The starting design is a 115-residue nanobody that sits across a strand surface and an adjoining helix of its target, the ribosome-associated translation inhibitor RaiA from Alphaproteobacteria.

Target sequence: MQVRVSGKRMEIGGALPQRVRLQVQSAIEKYFDGGAHVSVVFSREGTFLRADCMVHLDSGIVLKAAGDGNDAYRAFDEALQRMEKRVRRYMRRLKGHHDRGRPPKGALS

Starting nanobody: QVQLVESGGGLVQAGGSLRLSCAASGFDDNDYSVYWYRQAPGKEREWVAAINSDGSRIEYADSVKGRFTISRDNAKNTVYLQMNSLKPEDTAVYYCYVSYDDRYWGQGTQVTVSA

Predicted complex (target, then binder):
Amino acid sequence: MQVRVSGKRMEIGGALPQRVRLQVQSAIEKYFDGGAHVSVVFSREGTFLRADCMVHLDSGIVLKAAGDGNDAYRAFDEALQRMEKRVRRYMRRLKGHHDRGRPPKGALS
Amino acid sequence: QVQLVESGGGLVQAGGSLRLSCAASGFDDNDYSVYWYRQAPGKEREWVAAINSDGSRIEYADSVKGRFTISRDNAKNTVYLQMNSLKPEDTAVYYCYVSYDDRYWGQGTQVTVSA
């Protein structure tokens, strides 16, 4: 799983990038066979910080989650928590669709 | 479709009170935080208050602590901002903002505090 951490008009330093990579891997990597690309972008609005999390799947689907907080860790925790729920919901819906639909067996019944 | 509708703005004398509401609809669940921002003429938009999904985490900008109270009623999908001891410098358009899968803004409601 490839995880990119960047800042929009702000510097990203210290322990934040590595913590983001580890937490994203721990939270959602198990749902993918390495076929997903994750970006986490931090930005500032006044004194409030934002985190935007995007998961690009090989299928072309993009899952998005956002978080805000008075510091970067809080903003990221909110975004990741929402992303994890969205990944679980997407995977359950995908599994349900595959299980529900039978391939045609002798389609001219 | 997501919709955020603010209400409760108006004209009030300094020292007075107003209660703003933000009615939310169109979200798949109630797992979202709600933020109040304000923007005075010629100024940058500034954050005012925030409340998480179950109300267990509440935060305020220093300029409003002790005067403003944020709350939510999840049965009505509505968030409130009780504004007490209003000052002329609180004059602004107040916006409701939600961070979920994307970012959503309401249309804003005008608050004017006269001396």

Numbering runs sequentially along each chain, without an antibody scheme. Nothing is measured in the laboratory: structures and outcomes alike are computed.

The binder's CDR3 lies along target Lys64 to Asp68, while its Tyr35 and Trp47 rest against target Phe48. On the helix, binder Asp29, Asp31 and Glu59 form salt bridges with target Arg89, Lys85 and Arg74, respectively. Each step modifies the running best, and only improvements are carried forward.

With p.Arg57Leu/p.Glu59Thr in CDR2, predicted target engagement falls below that of the starting design. Binder Arg57 lies against the like-charged target Arg74, with which Glu59 pairs. The variant has no reliable pose, but losing the salt bridge may outweigh any relief from repulsion.

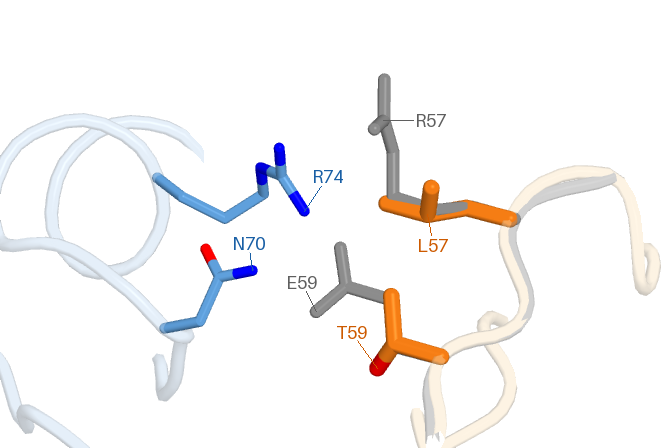
The p.Arg57Leu/p.Glu59Thr variant is overlaid on the earlier pose near target Asn70 and Arg74, with old side chains gray, new ones orange and target residues blue. These views use one predicted model apiece and draw its polar contacts as dashes; the discussion ignores those that don't recur across predictions.

In this model, p.Asp102Glu in CDR3 appears to leave the nanobody worse at binding. The longer acid keeps the salt bridge to target Lys64. Binder Tyr97 gains a hydrogen bond to target Arg50 but stops packing against Asp68, and binder Ser99 loses its bonds to target Ala66 and Asp68, suggesting a disturbed loop.

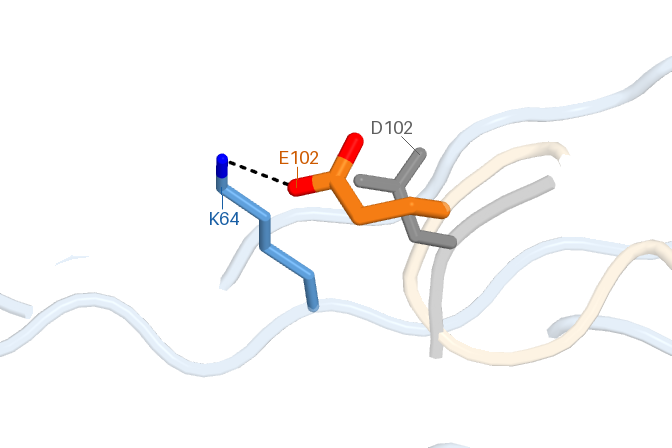
The replacement p.Asp102Glu is shown with target Lys64.

Computed against the running best, p.Glu59Asn/p.Tyr100Asp is negative for binding. It removes both the charge that pairs with target Arg74 and the CDR3 ring that leans on target Arg86. Either loss could matter, and the variant cannot be placed with confidence.

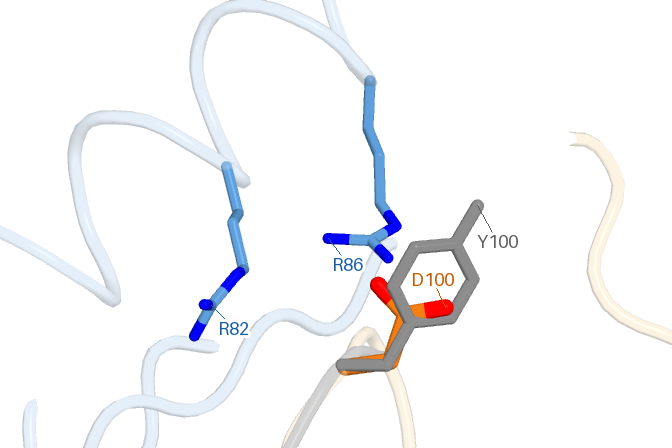
The replacement p.Tyr100Asp is overlaid on the earlier pose beside target Arg82 and Arg86.

In silico, p.Arg57Tyr/p.Tyr100His should raise affinity, and the pair enters the running best. Binder Tyr57 only grazes target Arg74, but no longer confronts it with a positive charge. Binder His100 keeps the backbone hydrogen bond with target Ala66 and exchanges packing against target Arg86 for a hydrogen bond. Both plausibly suit this basic helix, though their contributions cannot be separated.

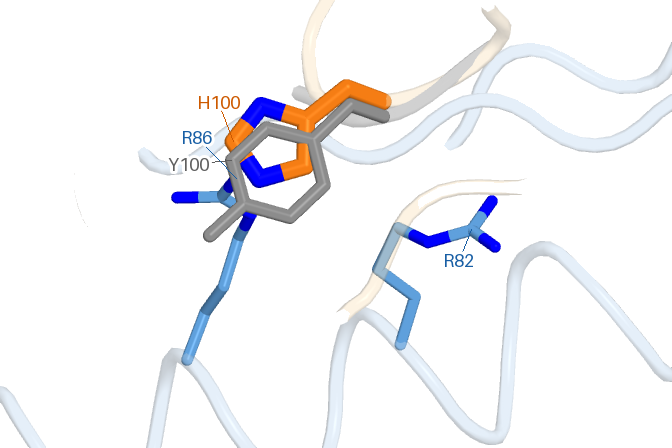
The replacement p.Tyr100His is shown with target Arg82 and Arg86.

Predicted engagement drops sharply with p.Asp31Ser/p.Ser33Arg in CDR1. In the running best, Asp31 forms a salt bridge with target Arg82, and Ser33 hydrogen-bonds to target Glu78 and Arg82. No dependable pose emerges, perhaps because an acid is removed and a bulky cation added beside the same arginine.

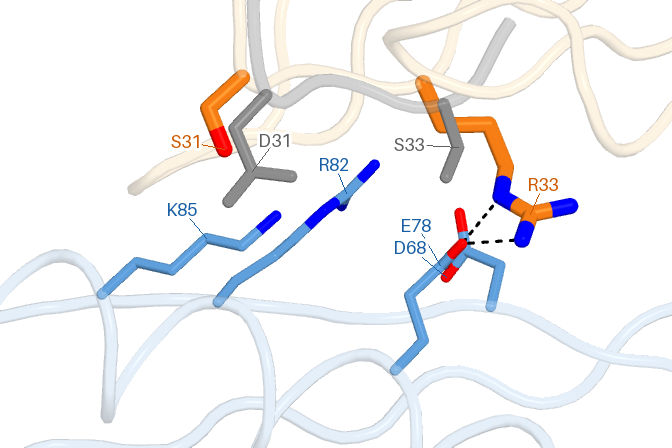
The pair p.Asp31Ser/p.Ser33Arg is shown with target Asp68, Glu78, Arg82 and Lys85.

As modelled, p.Tyr57Ser/p.Ser99Tyr makes a much poorer binder. Binder Tyr57 has little contact to lose, whereas Ser99 hydrogen-bonds to target Asp68. A large ring may not fit between CDR3 and the strand, although the variant's uncertain placement leaves this untested.

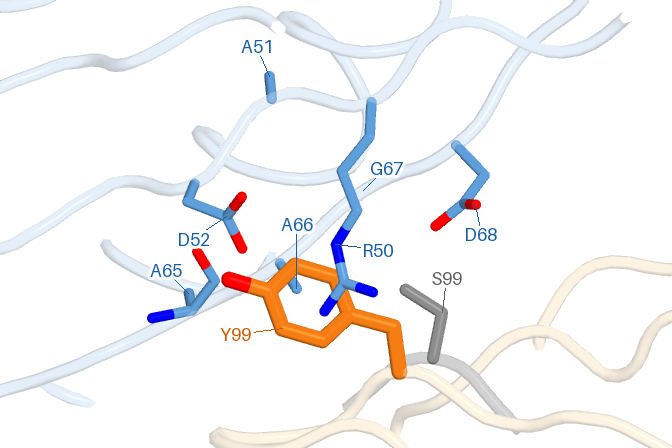
The replacement p.Ser99Tyr is overlaid on the earlier pose near target Arg50, Ala66, Gly67 and Asp68.

The computed outcome of p.Ala50Ile in CDR2 is negative for binding. Binder Ala50 has no stable target contact, while isoleucine reaches target Phe48 and Asp68, and binder Ser33 loses its hydrogen bond to target Glu78. Since binder Tyr35 already covers the same patch, the added bulk may crowd it.

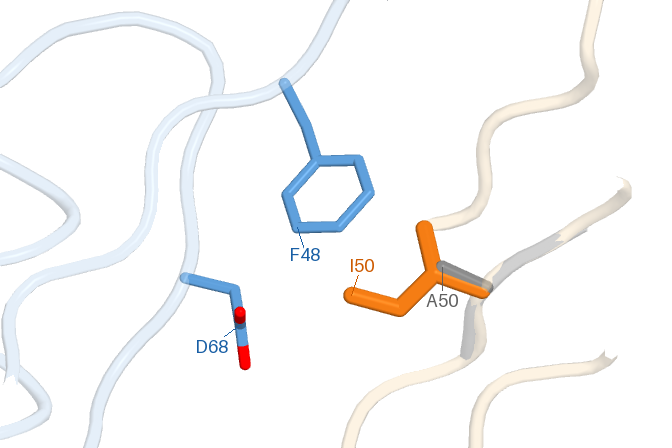
The replacement p.Ala50Ile is shown at target Phe48 and Asp68, with the old binder overlaid on the new pose.

In silico, p.Asp101Ala in CDR3 should lower affinity. Alanine still touches target Lys64 and adds a backbone hydrogen bond to target Arg50, but the pose shifts. New contacts, including packing around target Phe48, apparently fail to repay the hydrogen bonds lost from binder Asp31, Ser33 and Tyr97.

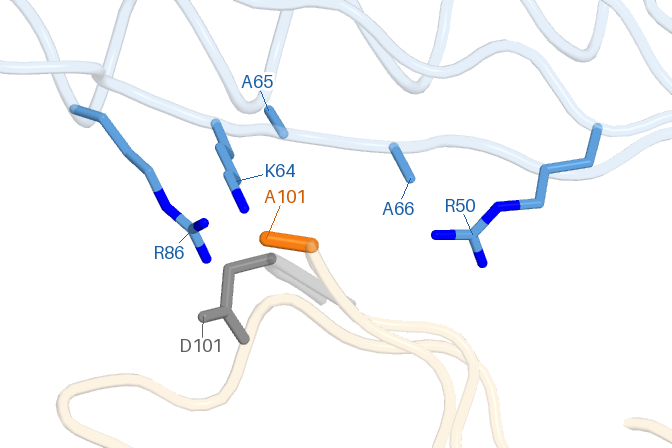
The replacement p.Asp101Ala is shown with target Arg50, Lys64 and Arg86.

Modelled engagement is greatly reduced by p.His100Asp. Histidine bonds to target Arg86 and the Ala66 backbone, whereas the aspartate variant finds no convincing pose. An acid near arginine might seem attractive, so the result suggests that reach or shape matters more here than charge.

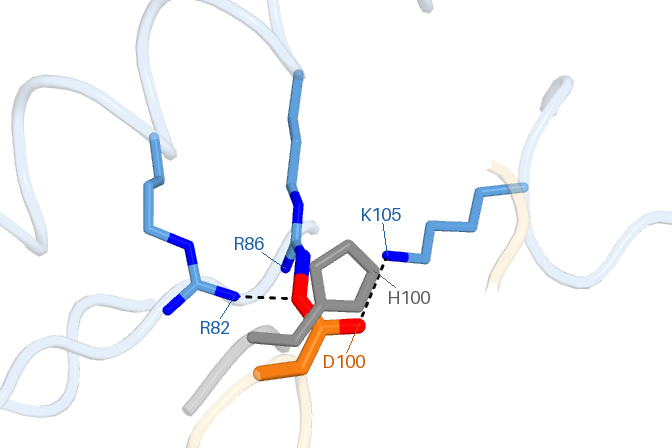
The replacement p.His100Asp is shown with target Arg82, Arg86 and Lys105.

In this model, p.Tyr35Asp/p.Ser99Asn appears to leave the nanobody far worse at binding. Binder Tyr35 covers target Phe48 and Asp68, and Ser99 bonds to that same aspartate. The new pose is unresolved, but placing an acid near Asp68 and enlarging the serine could both be costly.

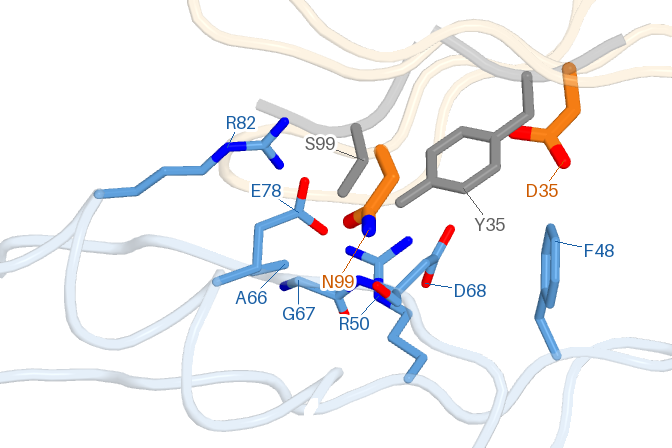
The pair p.Tyr35Asp/p.Ser99Asn is shown with target Phe48, Arg50 and Asp68.

Computed against the running best, p.Asp28Ile/p.Asp101Glu is strongly negative for binding. Isoleucine cannot keep the salt bridge from binder Asp28 to target Arg86, and glutamate lengthens the side chain resting on target Lys64. Without a trustworthy pose, neither can be singled out.

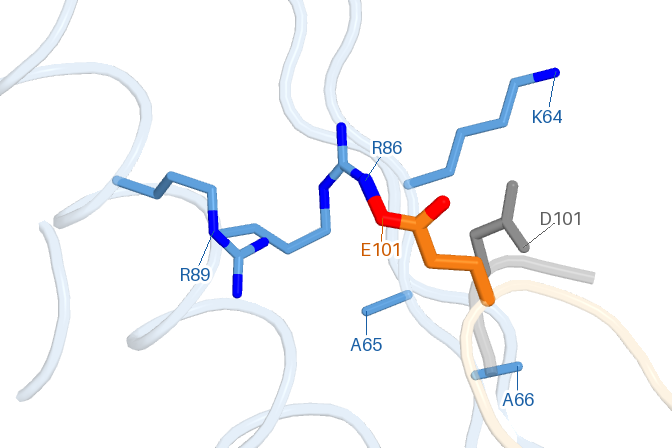
The replacement p.Asp101Glu is shown with target Lys64, Arg86 and Arg89.

The pair p.Tyr35Val/p.Asp102Glu is expected to raise affinity and is carried forward. Binder Val35 keeps contact with target Phe48 but releases Asp68, while Glu102 retains the salt bridge to target Lys64. Binder Tyr37, Trp47 and Ala50 gain contacts with target Glu45, Thr47 and Phe48, respectively. Because p.Asp102Glu alone is unfavorable in the starting design, the smaller valine may be what lets this face settle, although it is never tested alone.

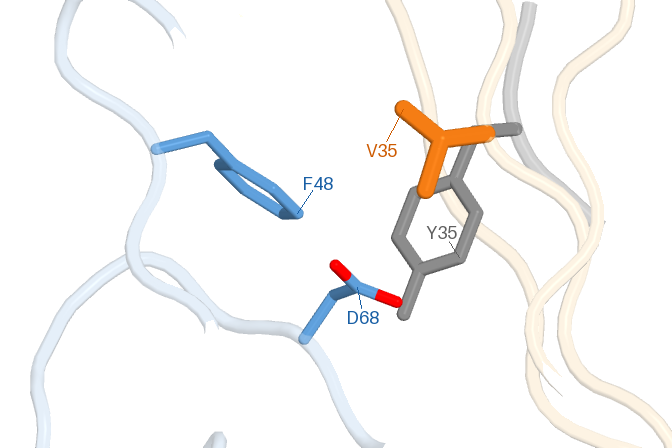
The replacement p.Tyr35Val is shown with target Phe48 and Asp68.

With p.Tyr32Asn/p.Arg103His, predicted engagement is comparable to the running best, which stays unchanged. Either residue at binder position 32 merely brushes target Arg82. Binder His103 preserves packing against target Arg50 and Ala66, but trades salt bridges with Asp52 and Asp68, and bonds to the target backbone, for a hydrogen bond to Asp52. New salt bridges from binder Asp28 and Asp29 to the helix may compensate.

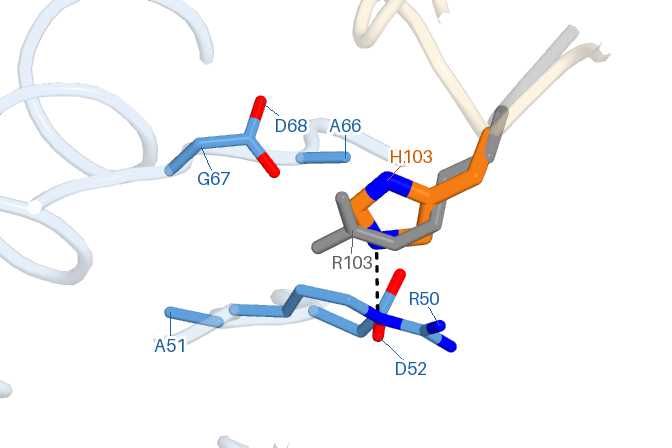
The replacement p.Arg103His is shown with target Arg50, Asp52, Ala66 and Asp68.

Modelled on the present running best, p.Asp101Ala again appears to weaken binding. Both side chains lie against target Lys64, so the contacts do not explain the difference. The acid may offer a longer-range attraction to this basic surface.

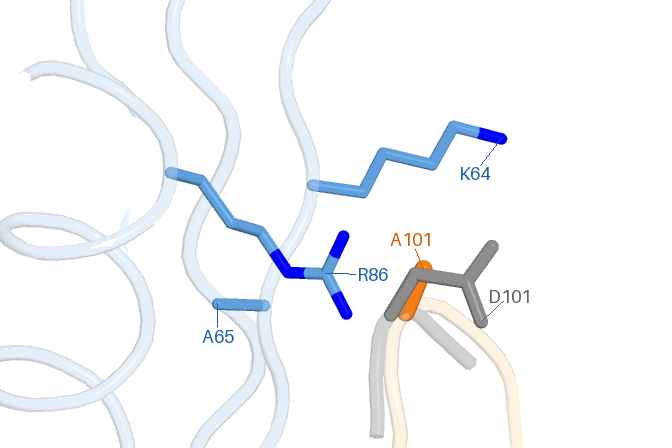
The replacement p.Asp101Ala is shown with target Lys64, Ala65 and Arg86.

Computed in the present background, p.Ala50Ile is strongly positive for binding and joins the running best. Isoleucine again spans target Phe48 and Asp68. Binder Tyr57 gains a hydrogen bond to target Asn70 and packing against Glu78, while binder Glu59 and Trp105 lose contacts. The reversal plausibly reflects room left by Val35, so that isoleucine now fills a space where it previously competed with tyrosine.

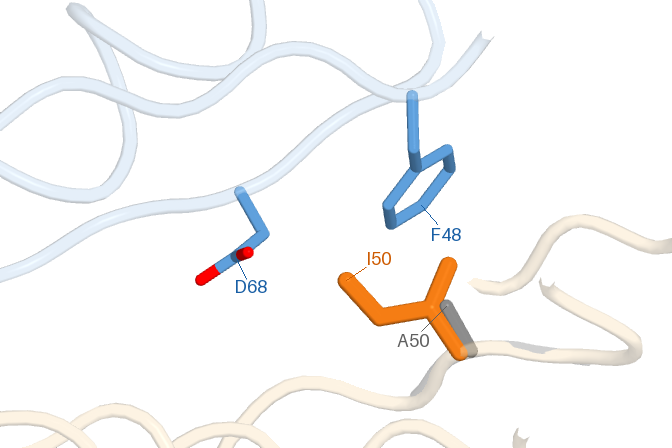
The replacement p.Ala50Ile is shown with target Phe48 and Asp68.

In silico, p.Asp28Met/p.Tyr32Trp should leave affinity about the same, and it is not retained. Binder position 28 loses a marginal contact with target Arg89, Trp32 only skims target Arg82 as tyrosine does, and binder Asp31 gains a salt bridge to target Arg86. Both replaced positions seem peripheral in this pose.

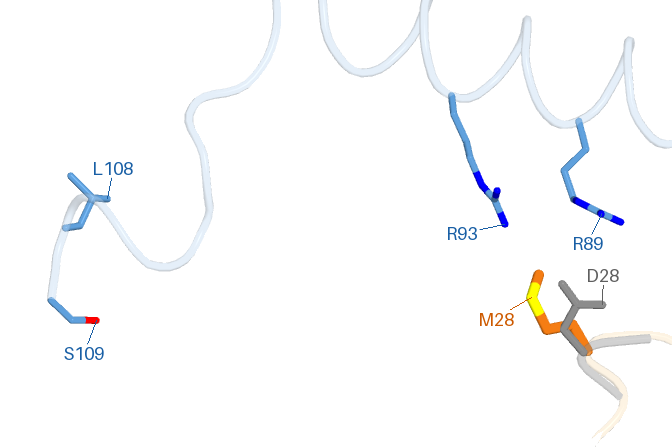
The replacement p.Asp28Met is shown with target Arg89 and Arg93.

Predicted engagement is much reduced by p.Asn52Lys/p.Asp101Tyr. Binder Lys52 turns a hydrogen bond with target Glu78 into a salt bridge, but brings positive charge close to target Arg74. Binder Tyr101 leaves target Lys64 for Ala65 and Arg86, while Tyr57 loses contacts with target Gly69 and the Asn70 backbone. Repulsion and the missing acid may both contribute.

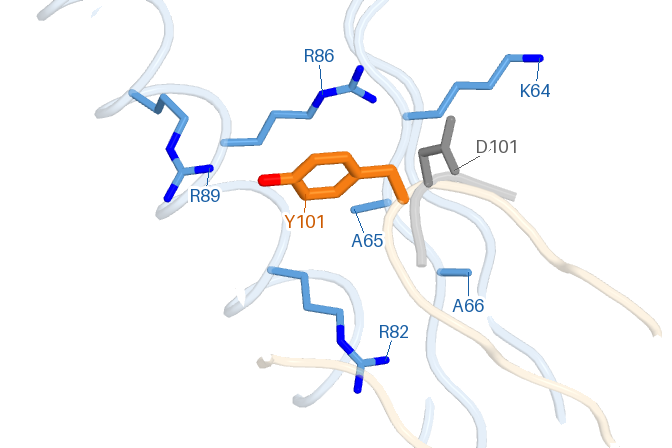
The replacement p.Asp101Tyr is shown with target Lys64, Ala65 and Arg86.

In this model, p.Asp31Gly/p.Tyr97Leu appears to weaken binding severely. Glycine gives up the salt bridges to target Arg82 and Lys85, and leucine cannot reproduce tyrosine's hydrogen bonds to target Arg50 and Asp68. Binder Asn52 also loses target Glu78. The cost probably reflects loosening on helix and strands together.

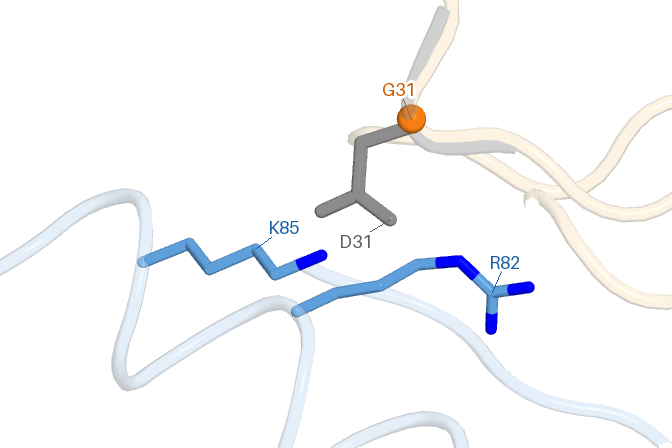
The replacement p.Asp31Gly is shown with target Arg82 and Lys85.

The best design overall carries p.Tyr35Val/p.Ala50Ile/p.Arg57Tyr/p.Tyr100His/p.Asp102Glu. Its interface is confidently modelled, and it is predicted to bind far better than the starting design.

Final nanobody: QVQLVESGGGLVQAGGSLRLSCAASGFDDNDYSVVWYRQAPGKEREWVAIINSDGSYIEYADSVKGRFTISRDNAKNTVYLQMNSLKPEDTAVYYCYVSHDERYWGQGTQVTVSA

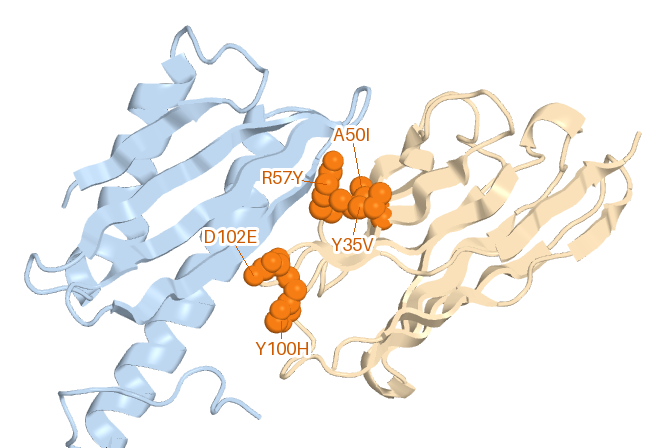
The final complex is shown with the target pale blue, the binder pale orange and side chains that differ from the start as orange spheres.

Against the target's basic helix, the predictions favor acidic and neutral polar binder residues: Asp29 for Arg89, Asp31 for Arg82 and Lys85, Ser33 for Arg82, and His100 for Arg86. Binder Asn52 and Tyr57 engage target Glu78 without adding positive charge near Arg74. Around target Phe48, they favor hydrophobic side chains of matched size, with binder Trp47 and Ile50 accompanied by the small Val35.

Along the strands, the favored CDR3 offers Tyr97 and a compact Ser99 to target Asp68, a backbone hydrogen bond to target Ala66, and acids at positions 101 and 102 beside target Lys64. Binder Arg103 pairs with target Asp52 and Asp68, although histidine appears tolerable there, and positions 28 and 32 seem permissive. The predictions argue against aspartate at binder position 100, alanine at 101 and Ile50 alongside Tyr35. Less certainly, since the evidence comes from paired replacements, they discourage cations at 33 or 52, larger residues at 99, and loss of Asp31 or Tyr97.